# Nanobody swaps against a carboxymuconolactone decarboxylase-like protein

The target is a bacterial carboxymuconolactone decarboxylase-like domain-containing protein.

Target sequence: MAESQLALDKNRVQQLEKFAQLLPNVMGAVRTLSAEVYKDGALSCKVKRLIALALALGAGCHNCTLAQTKYSLDNGATKQEILETLSVVASMRGSNGVAESLRVVQLLDELGKL

Starting nanobody, numbered sequentially along the chain: QLQLVESGGGLVQPGGSLRLSCAASGFFFGEYWMAWVRQPHGKGLEYIATIRSYGSKTYYSDSVKGRFTISRDNAKNTLYLQMNSLKPEDTAMYYCARLNFYENYKIDYKGQGTQVTVSS

The predicted pose of the binder on its target:
């Protein structure tokens, strides 16, 4: 059976809520940092989320990759903007970048955004 | 437990102003699109203002554009609606609503509401 990236992303959210209940001060600090970092500034929130997506792909963090894809879409990133972000990762990381990017392609397909 | 609690409603004369607040708890407020919707007595819900996660962009219905301002304070987990130049037709129950990314931004939770009455 193919592993659903959408199902994994929903589970990530569920487990993050549980983590936040168990470690509220730690998650509070993380969320305060995120709120400051992802404000619109010289770079829009959208652009910052796409940068975060590229970093997540470079790091090979599966949950990070799903989260930043969602946050990019949530902040108005188009399909083409996400695909061009994947192309930058492929340029920087070669076939490893392509391989990591496949879960983004699958998530977009499952969300009906391809 | 997820809660949305609206406040700031009341009686105001035409042309007046009110500021509504919505205190959010039980979820990561900054990560959700939020909206204000209203329901005039005996009528359906009217969608009036939306704000994206973290406050990156806003949308307004034509009926309130230029008069109402939606905003959020993510540090305080609070959504706001500044209502200026109020008209009798703005009389309604006002609800704070959370929008669900996985449901194409449909409302998945709505508070109990706060009444706004505009009359002389």
């Amino acid at each position: 059976m193919a592993e659903s990236q959408l199902a994994l992303d929903k589970n990530r959210v569920q487990q993050l809520e549980k983590f936040a209940q168990l470690l509220p001060n730690v998650m509070g600090a993380v969320r305060t940092l995120s709120a400051e970092v992802y404000k619109d500034g010289a770079l829009s929130c959208k652009v910052k989320r796409l940068i975060a997506l590229a970093l997540a792909l470079g790091a090979g963090c599966h949950n990070c990759t799903l989260a930043q894809t969602k946050y990019s879409l949530d902040n108005g990133a188009t399909k083409q903007e996400i695909l061009e972000t994947l192309s930058v990762v492929a340029s920087m990381r070669g076939s490893n970048g392509v391989a990591e990017s496949l879960r983004v392609v699958q998530l977009l397909d499952e969300l009906g955004k391809l | 437990q997820l809660q949305l609690v609206e406040s700031g409603g009341g009686l105001v004369q035409p042309g007046g102003s009110l500021r509504l607040s919505c205190a959010a708890s039980g979820f990561f407020f900054g990560e959700y699109w939020m909206a204000w919707v209203r329901q005039p007595h005996g009528k359906g819900l009217e969608y009036i203002a939306t704000i994206r996660s973290y406050g990156s962009k806003t949308y307004y219905s034509d009926s309130v554009k230029g008069r109402f301002t939606i905003s959020r304070d993510n540090a305080k987990n609070t959504l706001y609606l500044q209502m200026n130049s109020l008209k009798p037709e703005d009389t309604a129950m006002y609800y704070c609503a959370r929008l669900n990314f996985y449901e194409n931004y449909k409302i998945d939770y709505k508070g109990q509401g706060t009444q706004v009455t505009v009359s002389s």

All structures and binding effects here are computed predictions, not measurements.

## Around target Asp74 and Arg31

Q: Does S53H/Y54V weaken binding?

A: Yes, it is predicted to. Binder Ser53 hydrogen-bonds to target Asp74, and binder Tyr54 rests against target Ala35. The variant cannot be placed reliably; histidine may crowd the first site, or valine may fall short of the second.

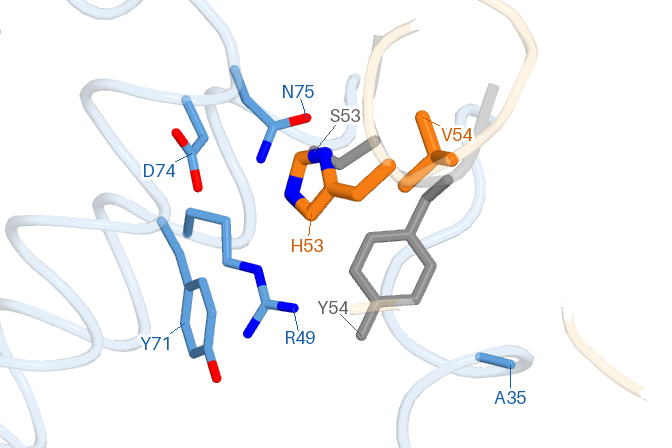
S53H/Y54V near target Ala35 and Asp74, with old side chains gray, new ones orange and target residues blue. In every panel, a dashed line is a polar contact in that particular model; the text counts only contacts that most of the models share.

Q: What happens to binding in the F28K/E31F variant?

A: It is predicted to drop sharply, with no dependable pose. Binder Phe28 lies against target Leu16, Glu17, Ala20 and Arg31, and binder Glu31 forms a salt bridge with that arginine. Adding a positive charge while removing a negative one plausibly suits this patch poorly.

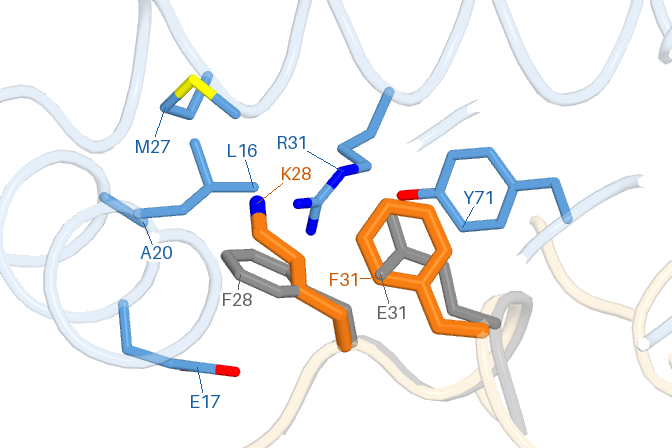
F28K/E31F laid onto the earlier pose, near target Leu16, Ala20 and Arg31.

Q: Hypothetically, would F28Y/S53T make binding worse or better?

A: Neither, by prediction, so the starting design stays. Tyr28 keeps only target Arg31 from the old ring's partners, Thr53 hydrogen-bonds to target Asn75 instead of Asp74, and binder Tyr54 gains target Tyr38. These changes may offset one another.

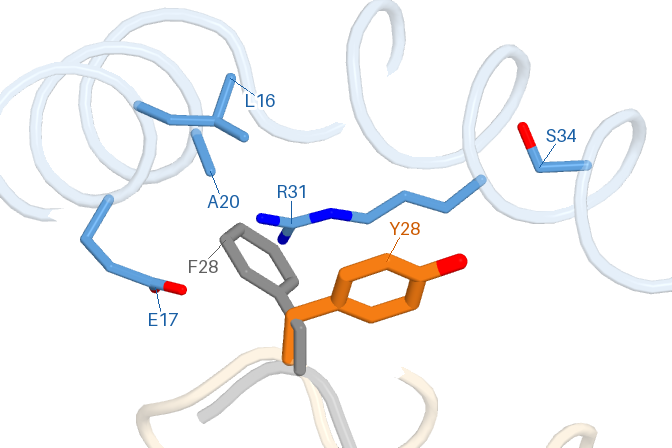
F28Y near target Leu16, Ala20 and Arg31.

Q: Is the effect of G26H/R52H/F101W on affinity positive, negative or null?

A: Negative in the model, and the placement is uncertain. Binder Gly26 has no stable contact and Arg52 only grazes the target, whereas Phe101 sits against target Lys70, Leu73 and Leu111. Tryptophan may be too bulky there, though no swap is isolated.

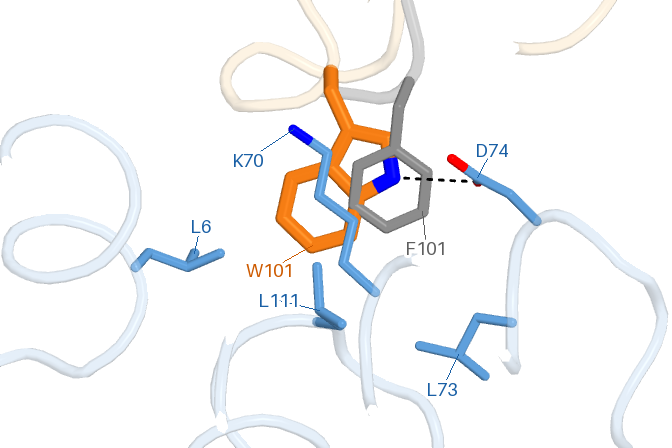
F101W beside target Lys70, Leu73 and Leu111.

Q: How does F27R/Y102T/Y105F change affinity?

A: It greatly lowers predicted affinity, leaving no convincing pose. Binder Phe27 hardly contacts the target, but Tyr102 leans on target Leu6, Lys10 and Lys70 and hydrogen-bonds to Asp9. Binder Tyr105 hydrogen-bonds to target Asp74. Threonine's short reach and phenylalanine's missing hydroxyl could both matter.

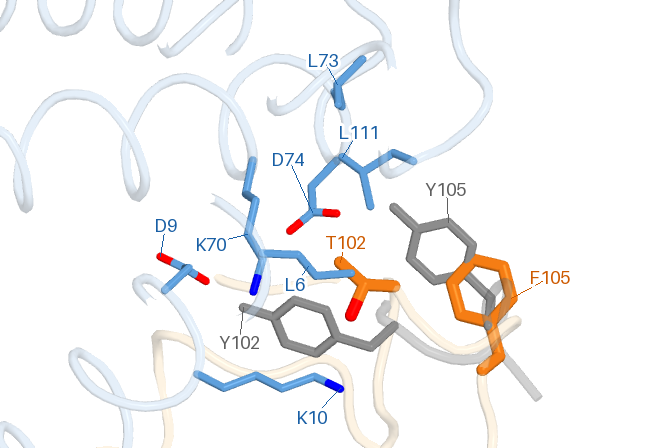
Y102T/Y105F near target Asp9, Lys70 and Asp74.

## From target Arg31 to Arg49, and nearby sites

Q: What is the expected effect of G30D/Y54Q on binding?

A: It is expected to enhance binding, and both swaps carry forward. Where glycine has no steady partner, Asp30 forms a salt bridge with target Arg31. Gln54 gives up target Ala35 and only brushes Cys45 and Asn75, so the charge pair is the likelier, though unproven, explanation.

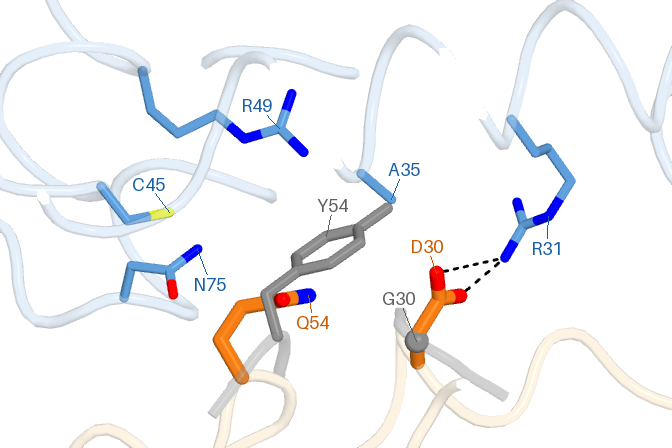
G30D/Y54Q with target Arg31, Ala35, Cys45 and Asn75.

Q: Does S56Y/N104Q weaken binding?

A: Yes, predicted binding falls below that of the best design so far. Tyr56 settles against target Asp40, while Gln104 finds no lasting partner. Binder Trp33 and Ser53 lose hydrogen bonds to target Asp74, which may outweigh the new packing.

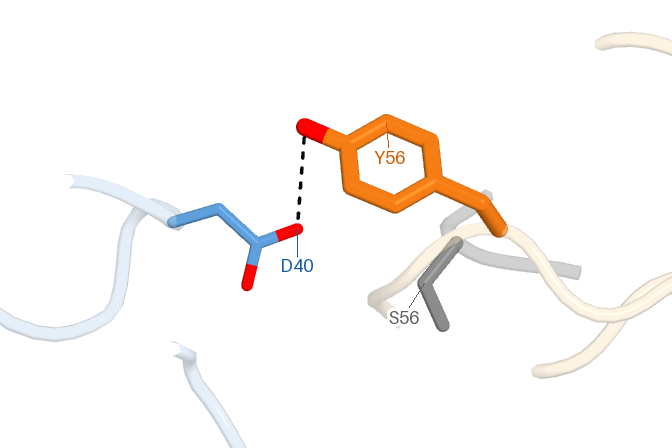
S56Y beside target Asp40.

Q: What happens to binding in the F28Y/F101H variant?

A: Modelled binding goes down. Tyr28 keeps the ring's packing and adds target Met27 and a backbone hydrogen bond to Glu17, but His101 loses target Leu73 and Leu111. The pose shifts, and binder Trp33 and Tyr105 lose hydrogen bonds to target Asp74. Polar histidine may suit the leucines poorly.

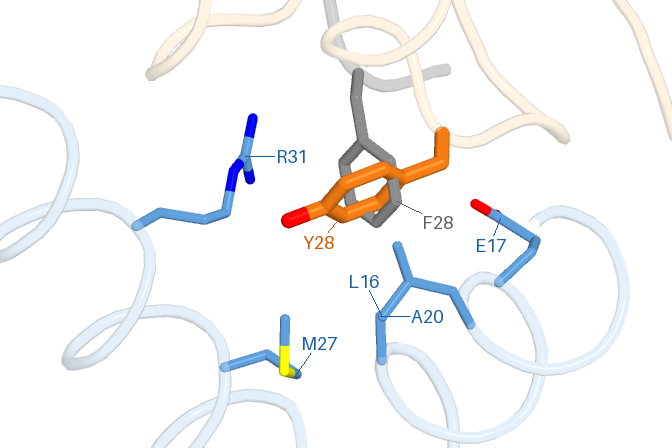
F28Y near target Glu17, Met27 and Arg31.

Q: Would S53D/Q54Y/I107L make binding worse or better?

A: Better, by prediction, and all three swaps are kept. The restored Tyr54 hydrogen-bonds to target Arg49, while Leu107 makes no stable contact. Binder Glu31 switches its salt bridge from target Arg31 to Arg12, and binder Phe28 gains a backbone hydrogen bond to target Glu17. These gains may offset apparent costs: Asp53 puts like charge near target Asp74, to which binder Trp33 loses its hydrogen bonds.

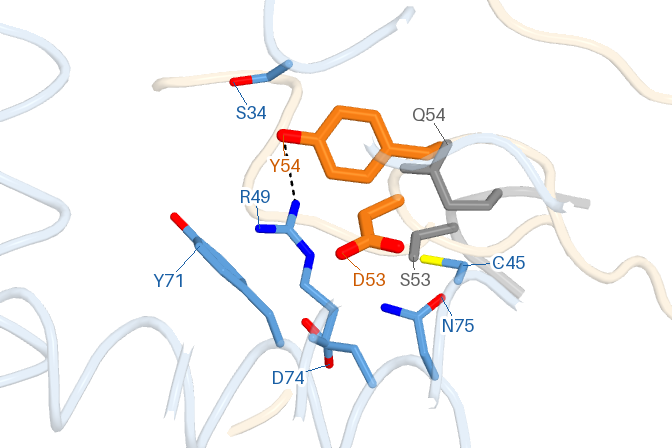
S53D/Q54Y near target Arg49 and Asp74.

## The binder's CDR1 loop

Q: Is the effect of G26R/F28D/F101M on affinity positive, negative or null?

A: Strongly negative in the prediction, with no reliable placement. Binder Gly26 only skims target Glu17, but Phe28 and Phe101 of the binder both cover partly hydrophobic patches. Small, charged aspartate and flexible methionine may be poor substitutes for those rings.

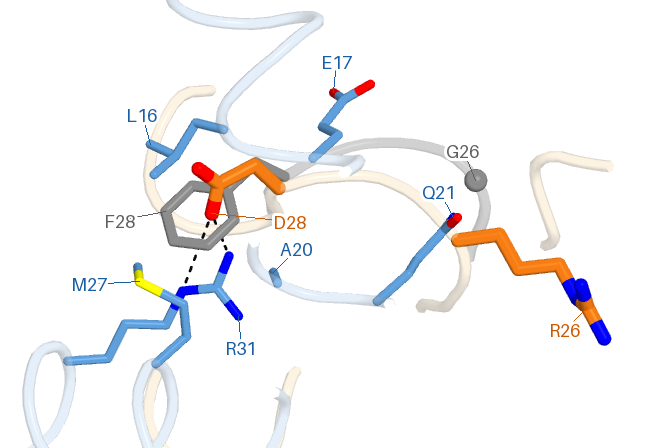
G26R/F28D near target Leu16, Glu17 and Met27.

Q: How does F27D/E31I/Y102K change affinity?

A: Computed affinity falls steeply, and the pose is unresolved. Binder Glu31 now pairs with target Arg12 and Lys70 and hydrogen-bonds to Tyr71, which isoleucine's side chain cannot do. Losing binder Tyr102's ring, or placing Asp27 near target Glu17, could also hurt.

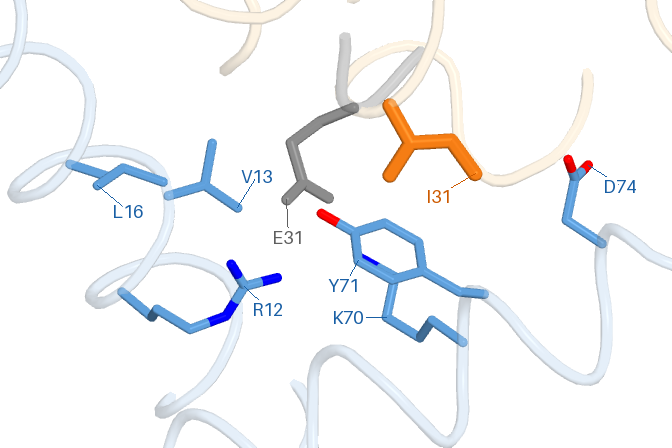
E31I among target Arg12, Lys70 and Tyr71.

Q: In short, what is the expected effect of D30L/E31D?

A: It is expected to diminish binding greatly. Leu30 loses the salt bridge to target Arg31. Asp31 keeps glutamate's charge but scarcely reaches target Lys70 and Tyr71, suggesting that length matters too.

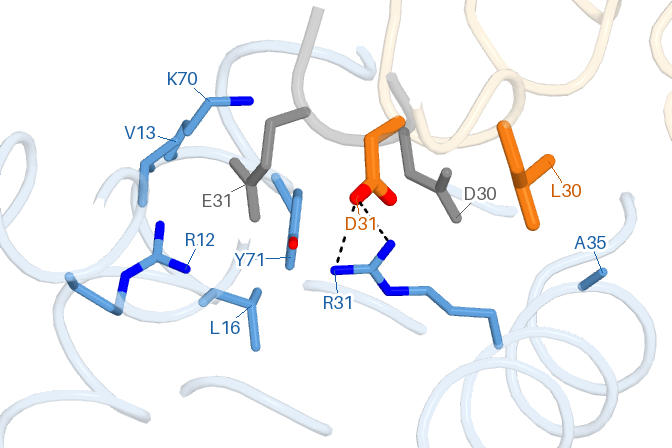
D30L/E31D with target Arg12, Arg31, Lys70 and Tyr71.

Q: Does F29Y/N100S weaken binding?

A: No, it strengthens predicted binding and becomes the best design so far. Neither old residue has a steady contact; Tyr29 just grazes target Arg31, and Ser100 remains unpartnered. Binder Asn74 gains a backbone hydrogen bond to target Arg31, while binder Arg52 loses its bond to target Asp74's backbone. The contacts do not clearly explain the gain.

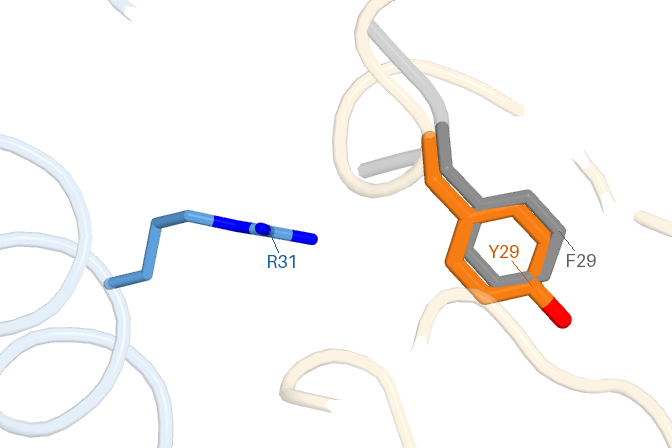
F29Y beside target Arg31.

## Aromatic and charged contacts across the loops

Q: What happens to binding in the Y54Q/F101E variant?

A: It is predicted to plunge, with no trustworthy pose. Binder Tyr54 now lies against target Ser34 and Ala35. Glutamine there appears in an earlier improvement, so suspicion falls more on placing charged Glu101 by target Leu73 and Leu111.

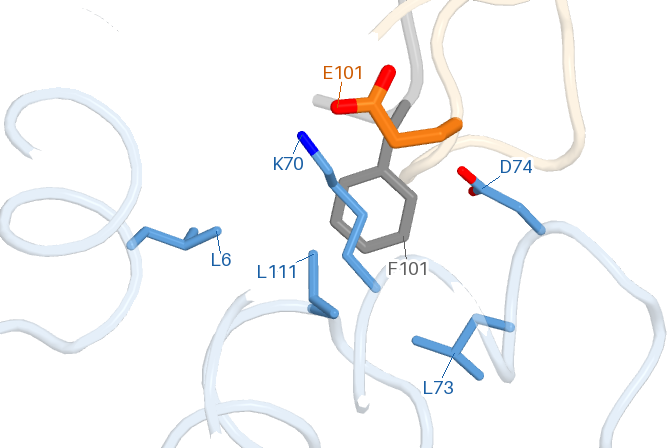
F101E near target Lys70, Leu73 and Leu111.

Q: Hypothetically, would Y29F/D30G make binding worse or better?

A: Far worse in the model. Phe29 loses its light touch on target Arg31, and Gly30 loses the salt bridge. Binder Tyr32 gains a hydrogen bond to target Glu17, but binder Phe28 leaves that residue and binder Glu31 loses its bridge to target Arg12. The swaps may unsettle the whole loop.

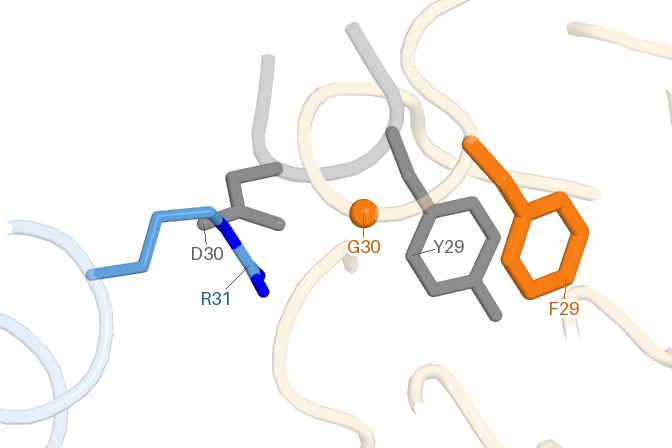
Y29F/D30G beside target Arg31.

Q: Is the effect of Y29F/Y54R on affinity positive, negative or null?

A: Negative, as computed. Arg54 trades target Ser34 and Ala35 for a salt bridge with Asp40, packing with Cys45 and a hydrogen bond to Asn75. However, Phe29 has no steady contact, and binder Phe28 and Glu31 again lose bonds to target Glu17 and Arg12, perhaps the greater cost.

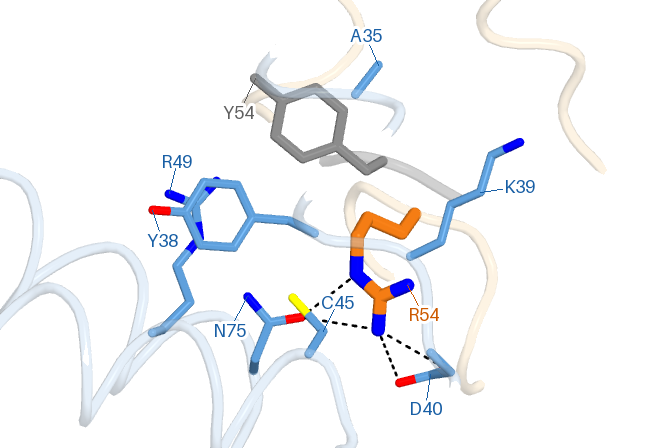
Y54R near target Asp40, Cys45 and Asn75.

Q: How does F27R/D30L change affinity?

A: It sharply lowers predicted affinity. Arg27, like phenylalanine, only skims the target. Leu30 rests on target Arg31 without pairing charges, and binder Phe28 loses contacts with target Leu16, Glu17 and Ala20. An acid at binder position 30 may help seat the nearby ring.

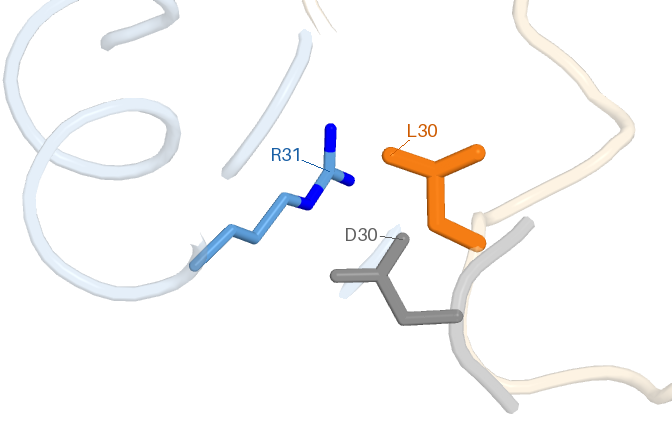
D30L beside target Arg31.

Q: What is the expected effect of Y29L/Y54F/Y102F?

A: It is expected to weaken binding substantially. Leu29 and Phe54 keep the previous contacts. Phe102 still packs but cannot hydrogen-bond to target Asp9, and binder Phe28 loses target Glu17 as binder Phe27 gains it. The missing hydroxyl at position 102 is one plausible cause.

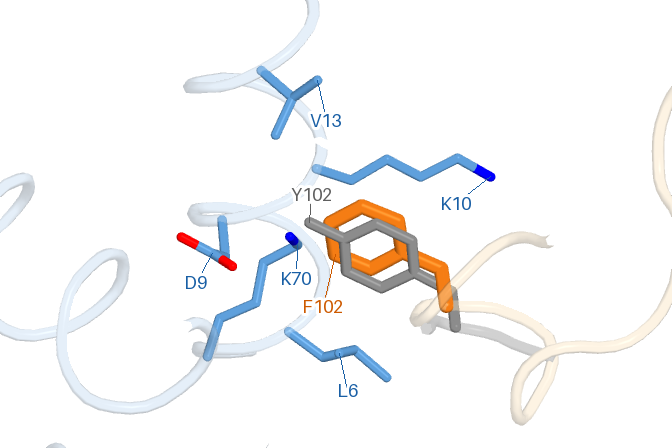
Y102F near target Leu6, Asp9 and Lys10.

Q: Does D30G/E31D weaken binding?

A: Yes, predicted binding is far weaker. Gly30 loses target Arg31, Asp31 loses the bridges to target Arg12 and Lys70, and binder Phe28 sheds some packing. As with D30L/E31D, both acids change together, so their contributions cannot be separated.

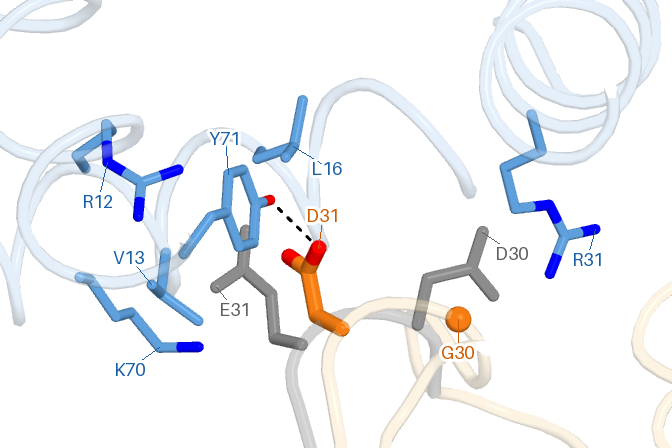
D30G/E31D with target Arg12, Arg31 and Lys70.

## The whole interface

The overall best design carries F29Y/G30D/S53D/N100S/I107L, with position 54 back to tyrosine. It is predicted to bind far better than the start, and its modelled interface is moderately confident.

Final sequence: QLQLVESGGGLVQPGGSLRLSCAASGFFYDEYWMAWVRQPHGKGLEYIATIRDYGSKTYYSDSVKGRFTISRDNAKNTLYLQMNSLKPEDTAMYYCARLSFYENYKLDYKGQGTQVTVSS

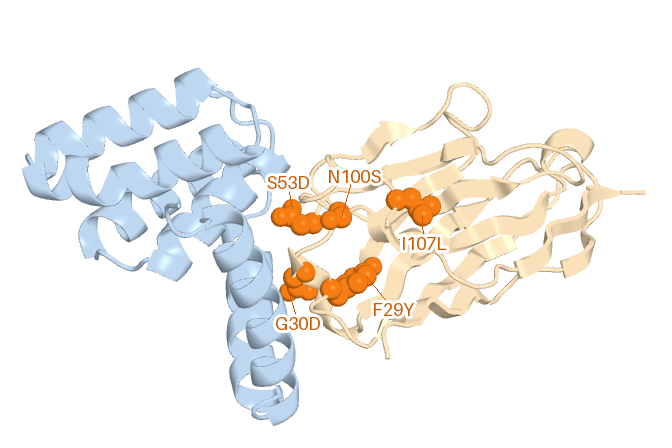
The final complex, with the target pale blue, the binder pale orange and side chains that differ from the start as orange spheres.

Because every trial combines swaps, single-position preferences are inferences. The predictions favor acids facing the target's basic residues: binder Asp30 for target Arg31, and the longer Glu31 for target Arg12 and Lys70. They favor phenylalanine at binder positions 28 and 101, covering the patches around target Leu16 and Leu73, and tyrosine at binder positions 102 and 105, hydrogen-bonding to target Asp9 and Asp74. Binder Trp33 also engages target Asp74, and the best design keeps tyrosine at positions 29 and 54.

The predictions disfavor charged replacements for binder Phe28 or Phe101, removing Asp30, shortening or neutralizing Glu31, and stripping the hydrogen-bonding tyrosines of their hydroxyls. New contacts near target Asp40 bring no predicted benefit when established ones are lost alongside them.